# Nanobody design review: a Shewanella tetratricopeptide repeat protein

Target sequence, possibly a single domain: MNMIKSFVNTAHLYRLGHEAEASVALRQCIDEMEKNYPEVIKRPTFGQIISPMLQAQERQDWLALADYLEYELPQLF

Starting nanobody (VHH): EVQLVESGGGVVQPGGSLRLSCAASGFTDIPPISYWYRQAAGIERELIASIFRGGVTSYVDSVKGRFTISRDNSENTMYLQMNSLRAEDTGLYYCASLGSSRGNPGPLRRYWGQGTLVTVSS

Backbone model:
Amino acid sequence: MNMIKSFVNTAHLYRLGHEAEASVALRQCIDEMEKNYPEVIKRPTFGQIISPMLQAQERQDWLALADYLEYELPQLF
Amino acid sequence: EVQLVESGGGVVQPGGSLRLSCAASGFTDIPPISYWYRQAAGIERELIASIFRGGVTSYVDSVKGRFTISRDNSENTMYLQMNSLRAEDTGLYYCASLGSSRGNPGPLRRYWGQGTLVTVSS
């Protein structure tokens, strides 16, 4: 699977306000990153992106979260 | 209701060890990602270790080789084994998990514990 397409699809679901569906897609993205790209997720640069991304999710800032998924996270893959 | 409860903090001498625990309840399934954060006085809360649902772990450089994150799925408990502790490791340690609650099972949310204090001093 192309991880970048999966991030973009998940970002679009968040932008559309489909949070439950977006959460399923995000869960799948996280599992796939772990399975196929363990060396990427072990890098400090991954943590530097994922931490503020999860902060955006926690405050329900769906546009910021989608920007991380669409523009920041793909740069690592 | 999701609850995360940290334990195992205390006072220890430099070079000593502590094992922190984070007991979890209320999630629908194993969270996709769980974490330890720490916060020293006057500093922003810092991500230090992560564990993914499948068992892959990652660490920031300042704790690599000294700290080990692990999880016991049968007890819904995550651990942080801290060895070779230094004065700069002093701080409030929080566990967190990204997961779905049984009360609202669709959305992924980040849940936090209340923190456990670790003091490394002579």

The site on this Shewanella tetratricopeptide repeat protein is mostly helical. The nanobody's CDR1 rests against target Arg27, Ile30 and Leu54, CDR2 gathers around target Glu34, and CDR3 reaches from target Glu19 to Glu58. Target residues are always labelled as such, and all others belong to the binder. Numbering is sequential along each chain and follows no antibody scheme.

Nothing here is measured: all structures and effects on binding are model predictions.

## CDR2 and the edge of CDR3

The first mutant has arginine in place of Gly54, asparagine in place of Ser58 and glutamate in place of Gly106. Gly54 makes a backbone hydrogen bond to target Glu34, while the other two only graze the surface. Applied to the starting nanobody, these mutations yield a tighter predicted binder, which becomes the current lead. Arg54 keeps the backbone bond and lies against target Glu34 and Lys35, Asn58 hydrogen-bonds to the backbone of target Ile41 and Arg43, and Glu106 stays peripheral. Better anchoring of CDR2 is a plausible cause, though no mutation is isolated.

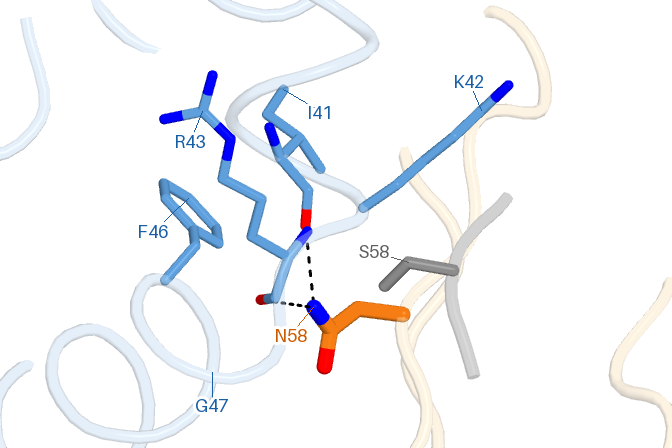
Asparagine in place of Ser58 near target Ile41, Lys42 and Arg43, with the old side chain gray, the new one orange and target residues blue. The close-ups each come from a single predicted structure, whose polar contacts are dashed; the description keeps to bonds found in a majority of the models.

Leucine in place of Pro32 comes with serine in place of Asn58 and lysine in place of Arg109. Pro32 contacts target Arg27 and Ile30, Asn58 holds the target backbone, and Arg109 skims target Gln57. Once these are introduced, the modelled interaction weakens. Leu32 and Lys109 keep their predecessors' partners, while Ser58 bonds to the backbone of target Lys42 instead. Losing the asparagine's bonds may contribute, but the cause is unresolved.

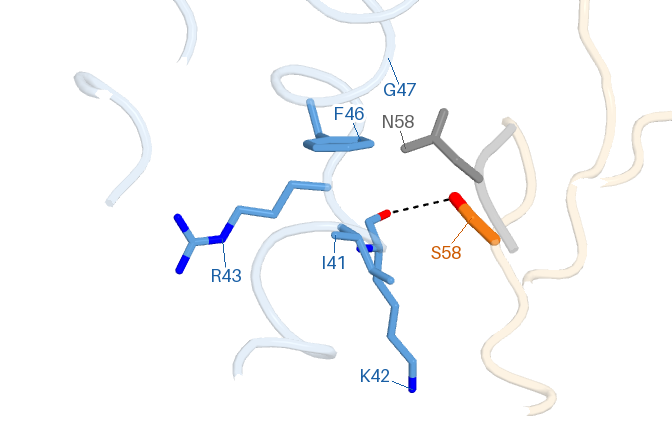
Serine in place of Asn58, near target Ile41, Lys42 and Arg43.

The next mutant has alanine in place of Arg54, serine in place of Asn58 and tyrosine in place of Glu106. Arg54 lies against target Glu34 and Lys35, Asn58 bonds to the target backbone, and Glu106 brushes target Ala20 and Ser23. With the current lead as the baseline, this set sharply lowers predicted affinity. No reliable bound arrangement emerges, so contacts cannot explain the loss.

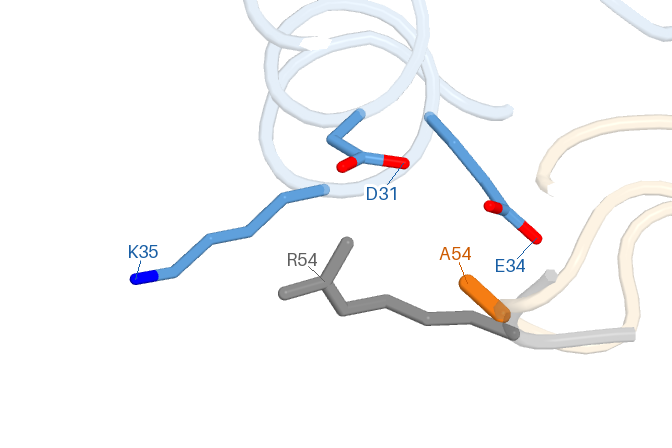
Alanine in place of Arg54, overlaid on the earlier design's pose, with target Asp31, Glu34 and Lys35.

Leucine in place of Pro107 changes a residue that scarcely reaches target Ser23. Under this mutation, the interface is predicted to become stronger, and the mutant is carried forward as the current lead. Leu107 settles against target Glu19 and Ala20, and Arg109 forms a salt bridge with that glutamate. The longer side chain probably covers helix surface that proline cannot reach.

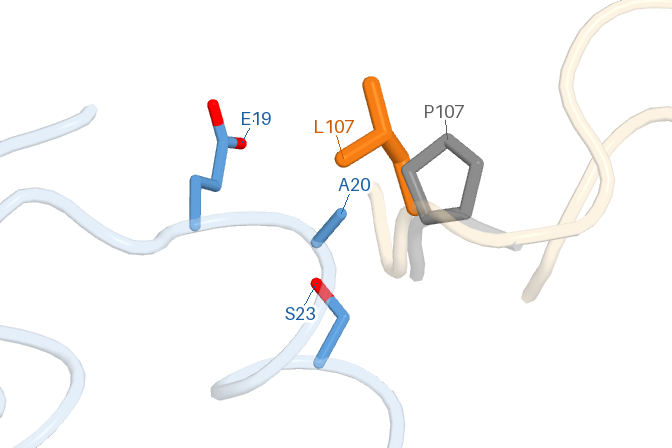
Leucine in place of Pro107, with target Glu19, Ala20 and Ser23.

## The central contacts and their flanks

Valine in place of Ile33 is combined with tyrosine in place of both Val56 and Leu98. Ile33 touches target Ile30; Val56 sits among target Glu34, Pro38, Ile41 and Lys42; and Leu98 meets target Leu54 and Gln57. With these installed, the nanobody is expected to prove a far inferior binder. It cannot be placed on the target with confidence. Crowding by the two aromatic rings is one possible reason.

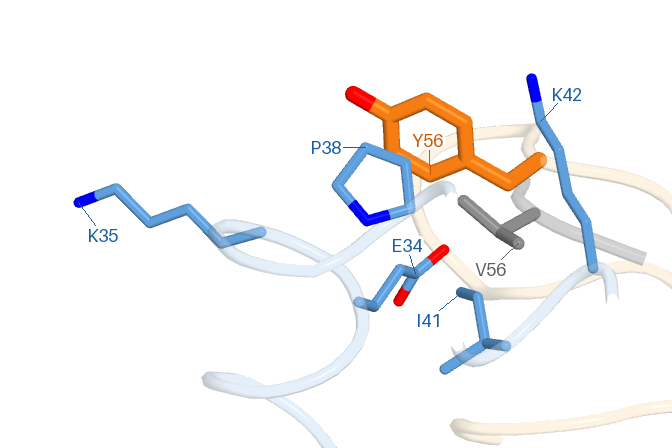
Tyrosine in place of Val56, with target Glu34, Pro38, Ile41 and Lys42.

Tyrosine in place of Gly55 alters a residue whose backbone bonds to target Glu34. Applied to the current lead, it yields a much looser binder in the model. Tyr55 lies against target Ile41 and Lys42 without that bond, and the nanobody shifts, separating Tyr35 from target Leu54 and Leu47 from target Ser51. The turn probably depends on glycine's small size or backbone freedom.

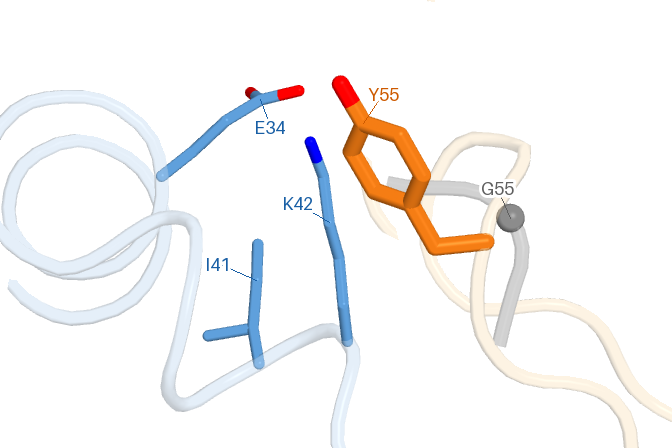
Tyrosine in place of Gly55, with the old binder overlaid on the new pose beside target Glu34, Ile41 and Lys42.

Alanine in place of Thr28 changes a CDR1 residue with no lasting target contact. Once it is introduced, the predicted interaction persists essentially unaltered, and the current lead stays. Ala28 also has no steady partner, which likely explains the tolerance. A new backbone bond from Pro105 to target Arg27 brings no evident benefit.

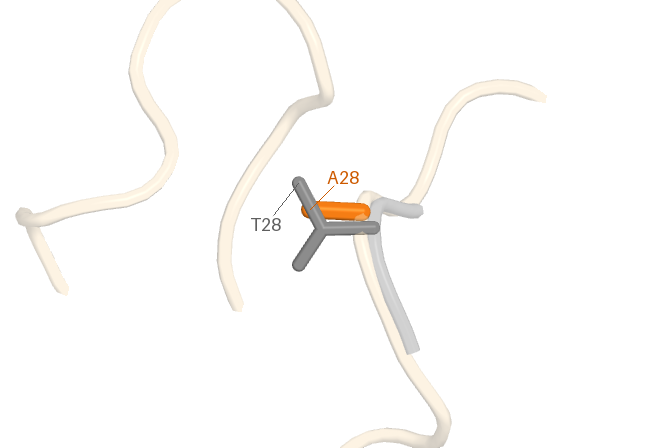
Alanine in place of Thr28, with no target residue near enough to draw.

Glutamine in place of Arg109 replaces the salt-bridge partner of target Glu19. Against the current lead, this keeps computed affinity near baseline, and it is not adopted. Gln109 merely brushes target Gln57. The bridge seems dispensable, perhaps because water competes well for charges at an interface's rim.

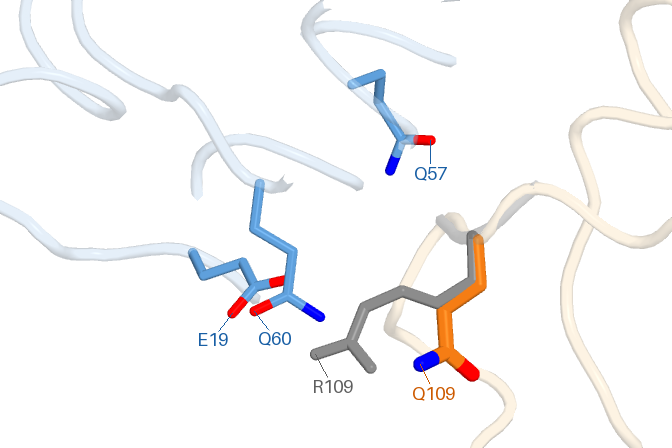
Glutamine in place of Arg109, with target Glu19, Gln57 and Gln60.

## Around target Asp31, Glu34 and Glu58

Another mutant has alanine in place of Arg53, glutamine in place of Arg54 and alanine in place of Thr57. Arg53 forms a salt bridge with target Asp31, Arg54 covers target Glu34 and Lys35, and Thr57 grazes target Ile41 and Lys42. Under these mutations, the modelled interface becomes much weaker. Positions 53 and 54 keep their backbone bonds to target Glu34, but the salt bridge goes, as does the bond from Ser100 to target Arg27. This acidic patch plausibly needs a positive partner.

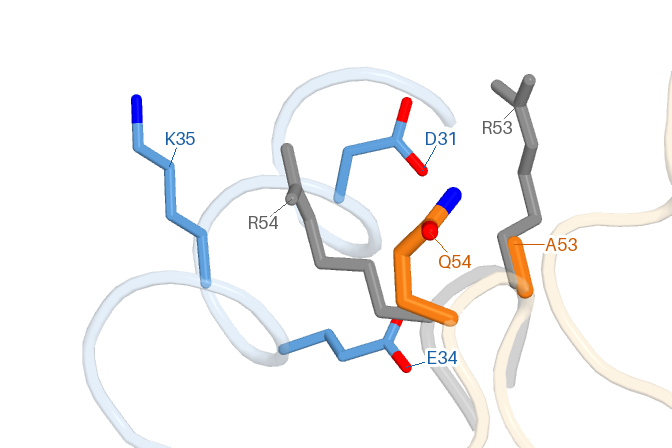
Glutamine in place of Arg54 and alanine in place of Arg53, with target Asp31, Glu34 and Lys35.

Serine in place of Arg54 comes with glycine in place of Val56 and threonine in place of Arg109. Arg54 and Val56 both press against target Glu34 and its neighbors, while Arg109 pairs with target Glu19. With all three installed, the nanobody is predicted to be a far inferior binder. No dependable pose results. Since position 109 tolerates glutamine, the lost CDR2 side chains are the likelier cause.

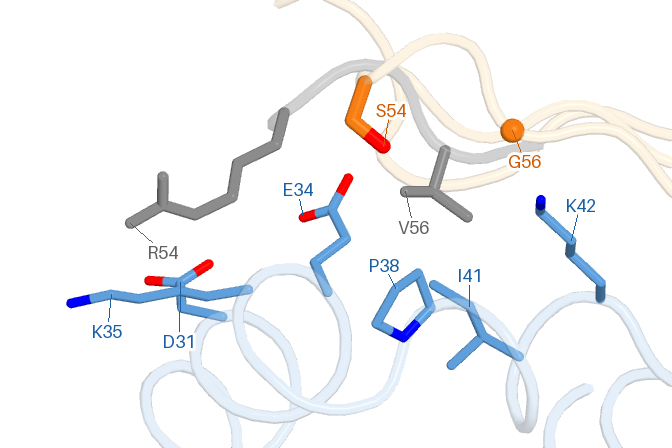
Serine in place of Arg54 and glycine in place of Val56, with target Asp31, Glu34, Pro38 and Ile41.

The next mutant has serine in place of Asn58, proline in place of Leu107 and threonine in place of Arg110. Asn58 bonds to the target backbone, Leu107 covers target Glu19 and Ala20, and Arg110 touches target Leu54 and forms a salt bridge with target Glu58. Together they yield a predicted binder about equivalent to the current lead, which is retained. Ser58 keeps a backbone partner in target Ile41, Pro107 hardly makes contact, Thr110 rests on target Glu58, and Asp61 now meets target Pro44. Gains and losses may cancel.

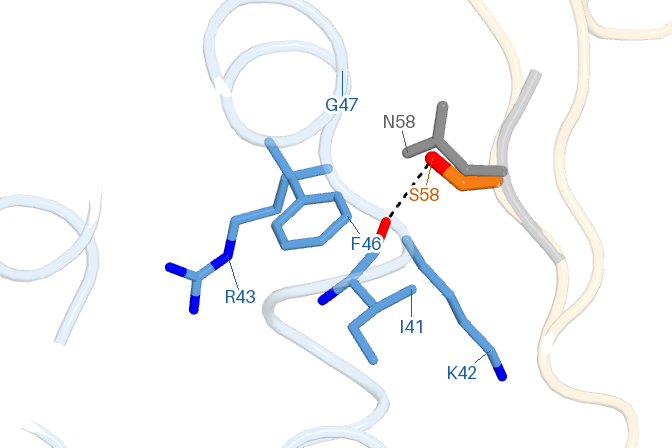
Serine in place of Asn58, beside target Ile41, Lys42 and Arg43.

Glycine in place of Arg110 removes the side chain that pairs with target Glu58 and bonds to the backbone of target Leu54. Once it is introduced, the computed interaction strengthens, making this mutant the current lead. Gly110 itself makes little contact, but Tyr35 now hydrogen-bonds to target Glu58 as Trp112 ceases to, and Arg109 reaches target Gln60. Removing the arginine may let its neighbors settle more favorably, outweighing the lost salt bridge.

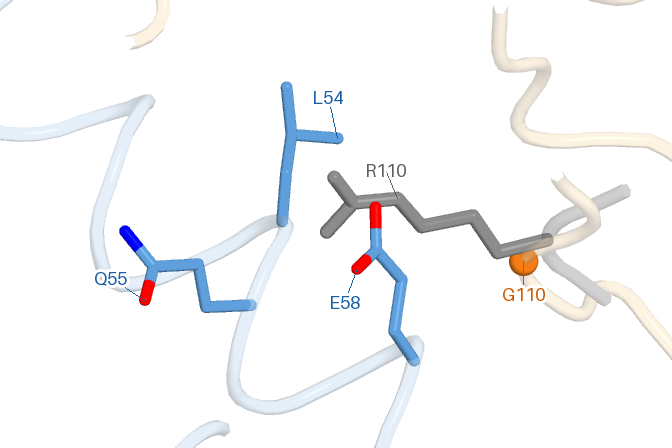
Glycine in place of Arg110, with target Leu54, Gln55 and Glu58.

## Nonpolar side chains of CDR2 and CDR3

Serine in place of Phe52 is joined by threonine in place of Arg53 and valine in place of Ser100. Phe52 nestles among target Ile30, Glu34, Ile41 and Phe46, the Arg53 backbone bonds to target Glu34, and Ser100 bonds to target Arg27. Relative to the current lead, the set greatly lowers predicted affinity. Ser52 and Thr53 both bond to target Glu34, but the ring's nonpolar contacts vanish and Val100 finds no stable partner. Uncovering the hydrophobic patch is a likely cost, although it is not tested alone.

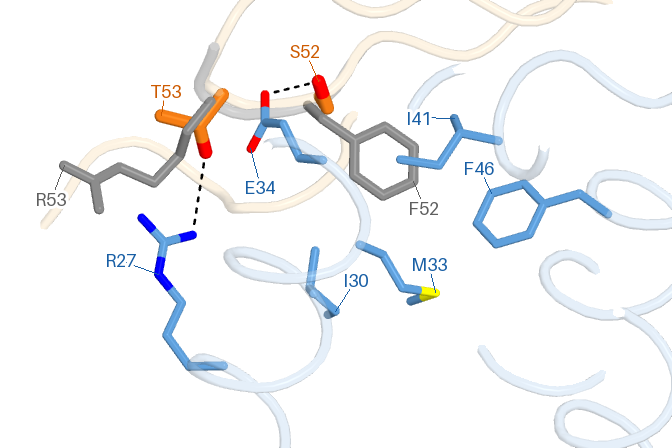
Serine in place of Phe52 and threonine in place of Arg53, with target Ile30, Glu34, Ile41 and Phe46.

Threonine in place of Val56 comes with serine in place of Asn58 and arginine in place of Gly110. Val56 contacts target Glu34, Pro38, Ile41 and Lys42, Asn58 bonds to target Ile41 and Arg43, and Gly110 skims the surface. Under these mutations, the interface is expected to become much weaker. Thr56 adds a bond to target Glu34 but leaves target Pro38, Ser58 loses target Arg43, and Arg110 reclaims target Glu58 as Tyr35 lets go. Undoing the helpful glycine probably contributes, and polarity at position 56 may add to the cost.

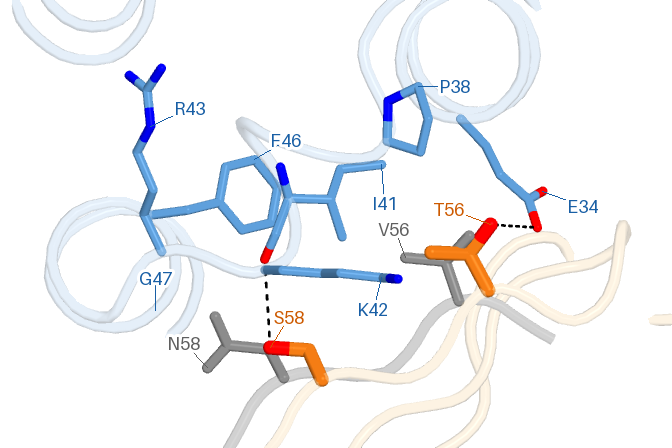
Threonine in place of Val56 and serine in place of Asn58, with target Glu34, Pro38, Ile41 and Arg43.

Aspartate in place of Leu108 changes a residue seated against target Ser23, Leu26 and Arg27. With it installed, the nanobody proves an inferior binder in the model. Asp108 hydrogen-bonds to target Ser23 but no longer touches target Leu26, and Ser100 loses its bond to target Arg27. A carboxylate is costly to strip of water and probably suits this partly nonpolar spot poorly.

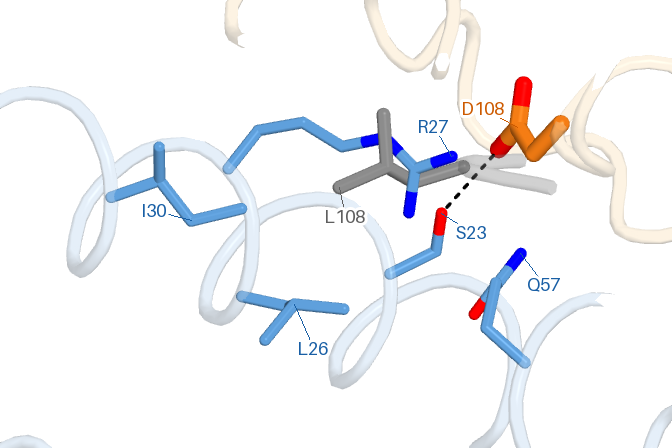
Aspartate in place of Leu108, with target Ser23, Leu26 and Arg27.

Lysine in place of Leu107 changes the residue covering target Glu19 and Ala20. Applied to the current lead, it yields a binder of about equivalent predicted strength and is not kept. Lys107 rests against target Glu19 and forms a salt bridge with it, which may offset the lost contact with target Ala20.

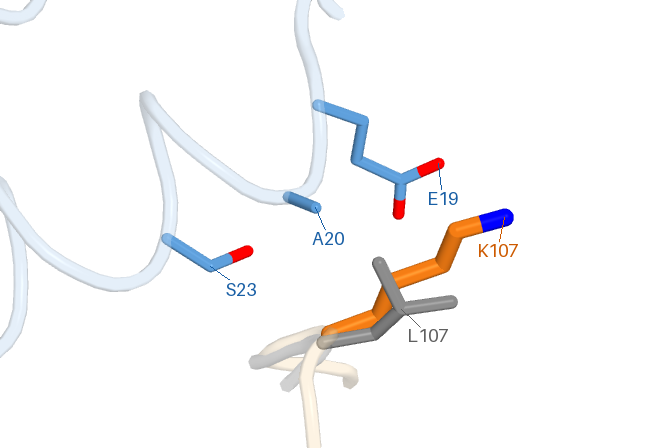
Lysine in place of Leu107, with target Glu19, Ala20 and Ser23.

## The whole interface

The best design carries Arg54, Asn58, Glu106, Leu107 and Gly110. It is predicted to bind far better than the starting nanobody, and its interface is modelled with confidence.

Final sequence: EVQLVESGGGVVQPGGSLRLSCAASGFTDIPPISYWYRQAAGIERELIASIFRRGVTNYVDSVKGRFTISRDNSENTMYLQMNSLRAEDTGLYYCASLGSSRGNPELLRGYWGQGTLVTVSS

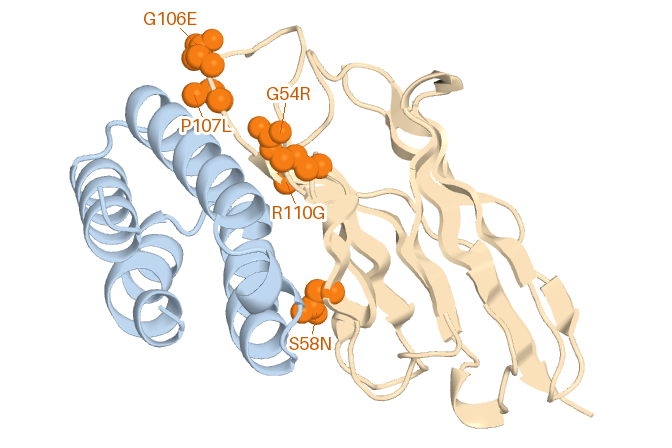
The final complex, with the target pale blue, the binder pale orange and side chains that differ from the start as orange spheres.

The predictions favor nonpolar anchors: an aromatic ring at 52 against target Ile30, Ile41 and Phe46, a compact valine at 56, and leucine at 108 against target Leu26. Around target Asp31 and Glu34 they favor arginines at 53 and 54 followed by Gly55, with Asn58 reaching the target backbone nearby. Of these positions, only 55 and 108 are tested singly, so the other preferences are less certain.

In CDR3, leucine or lysine suits 107, and glycine is preferred to arginine at 110, while Arg109 can give way to glutamine. The predictions argue against bulk at 55, an acid at 108, and combinations that strip CDR2 of its positive charge or nonpolar packing.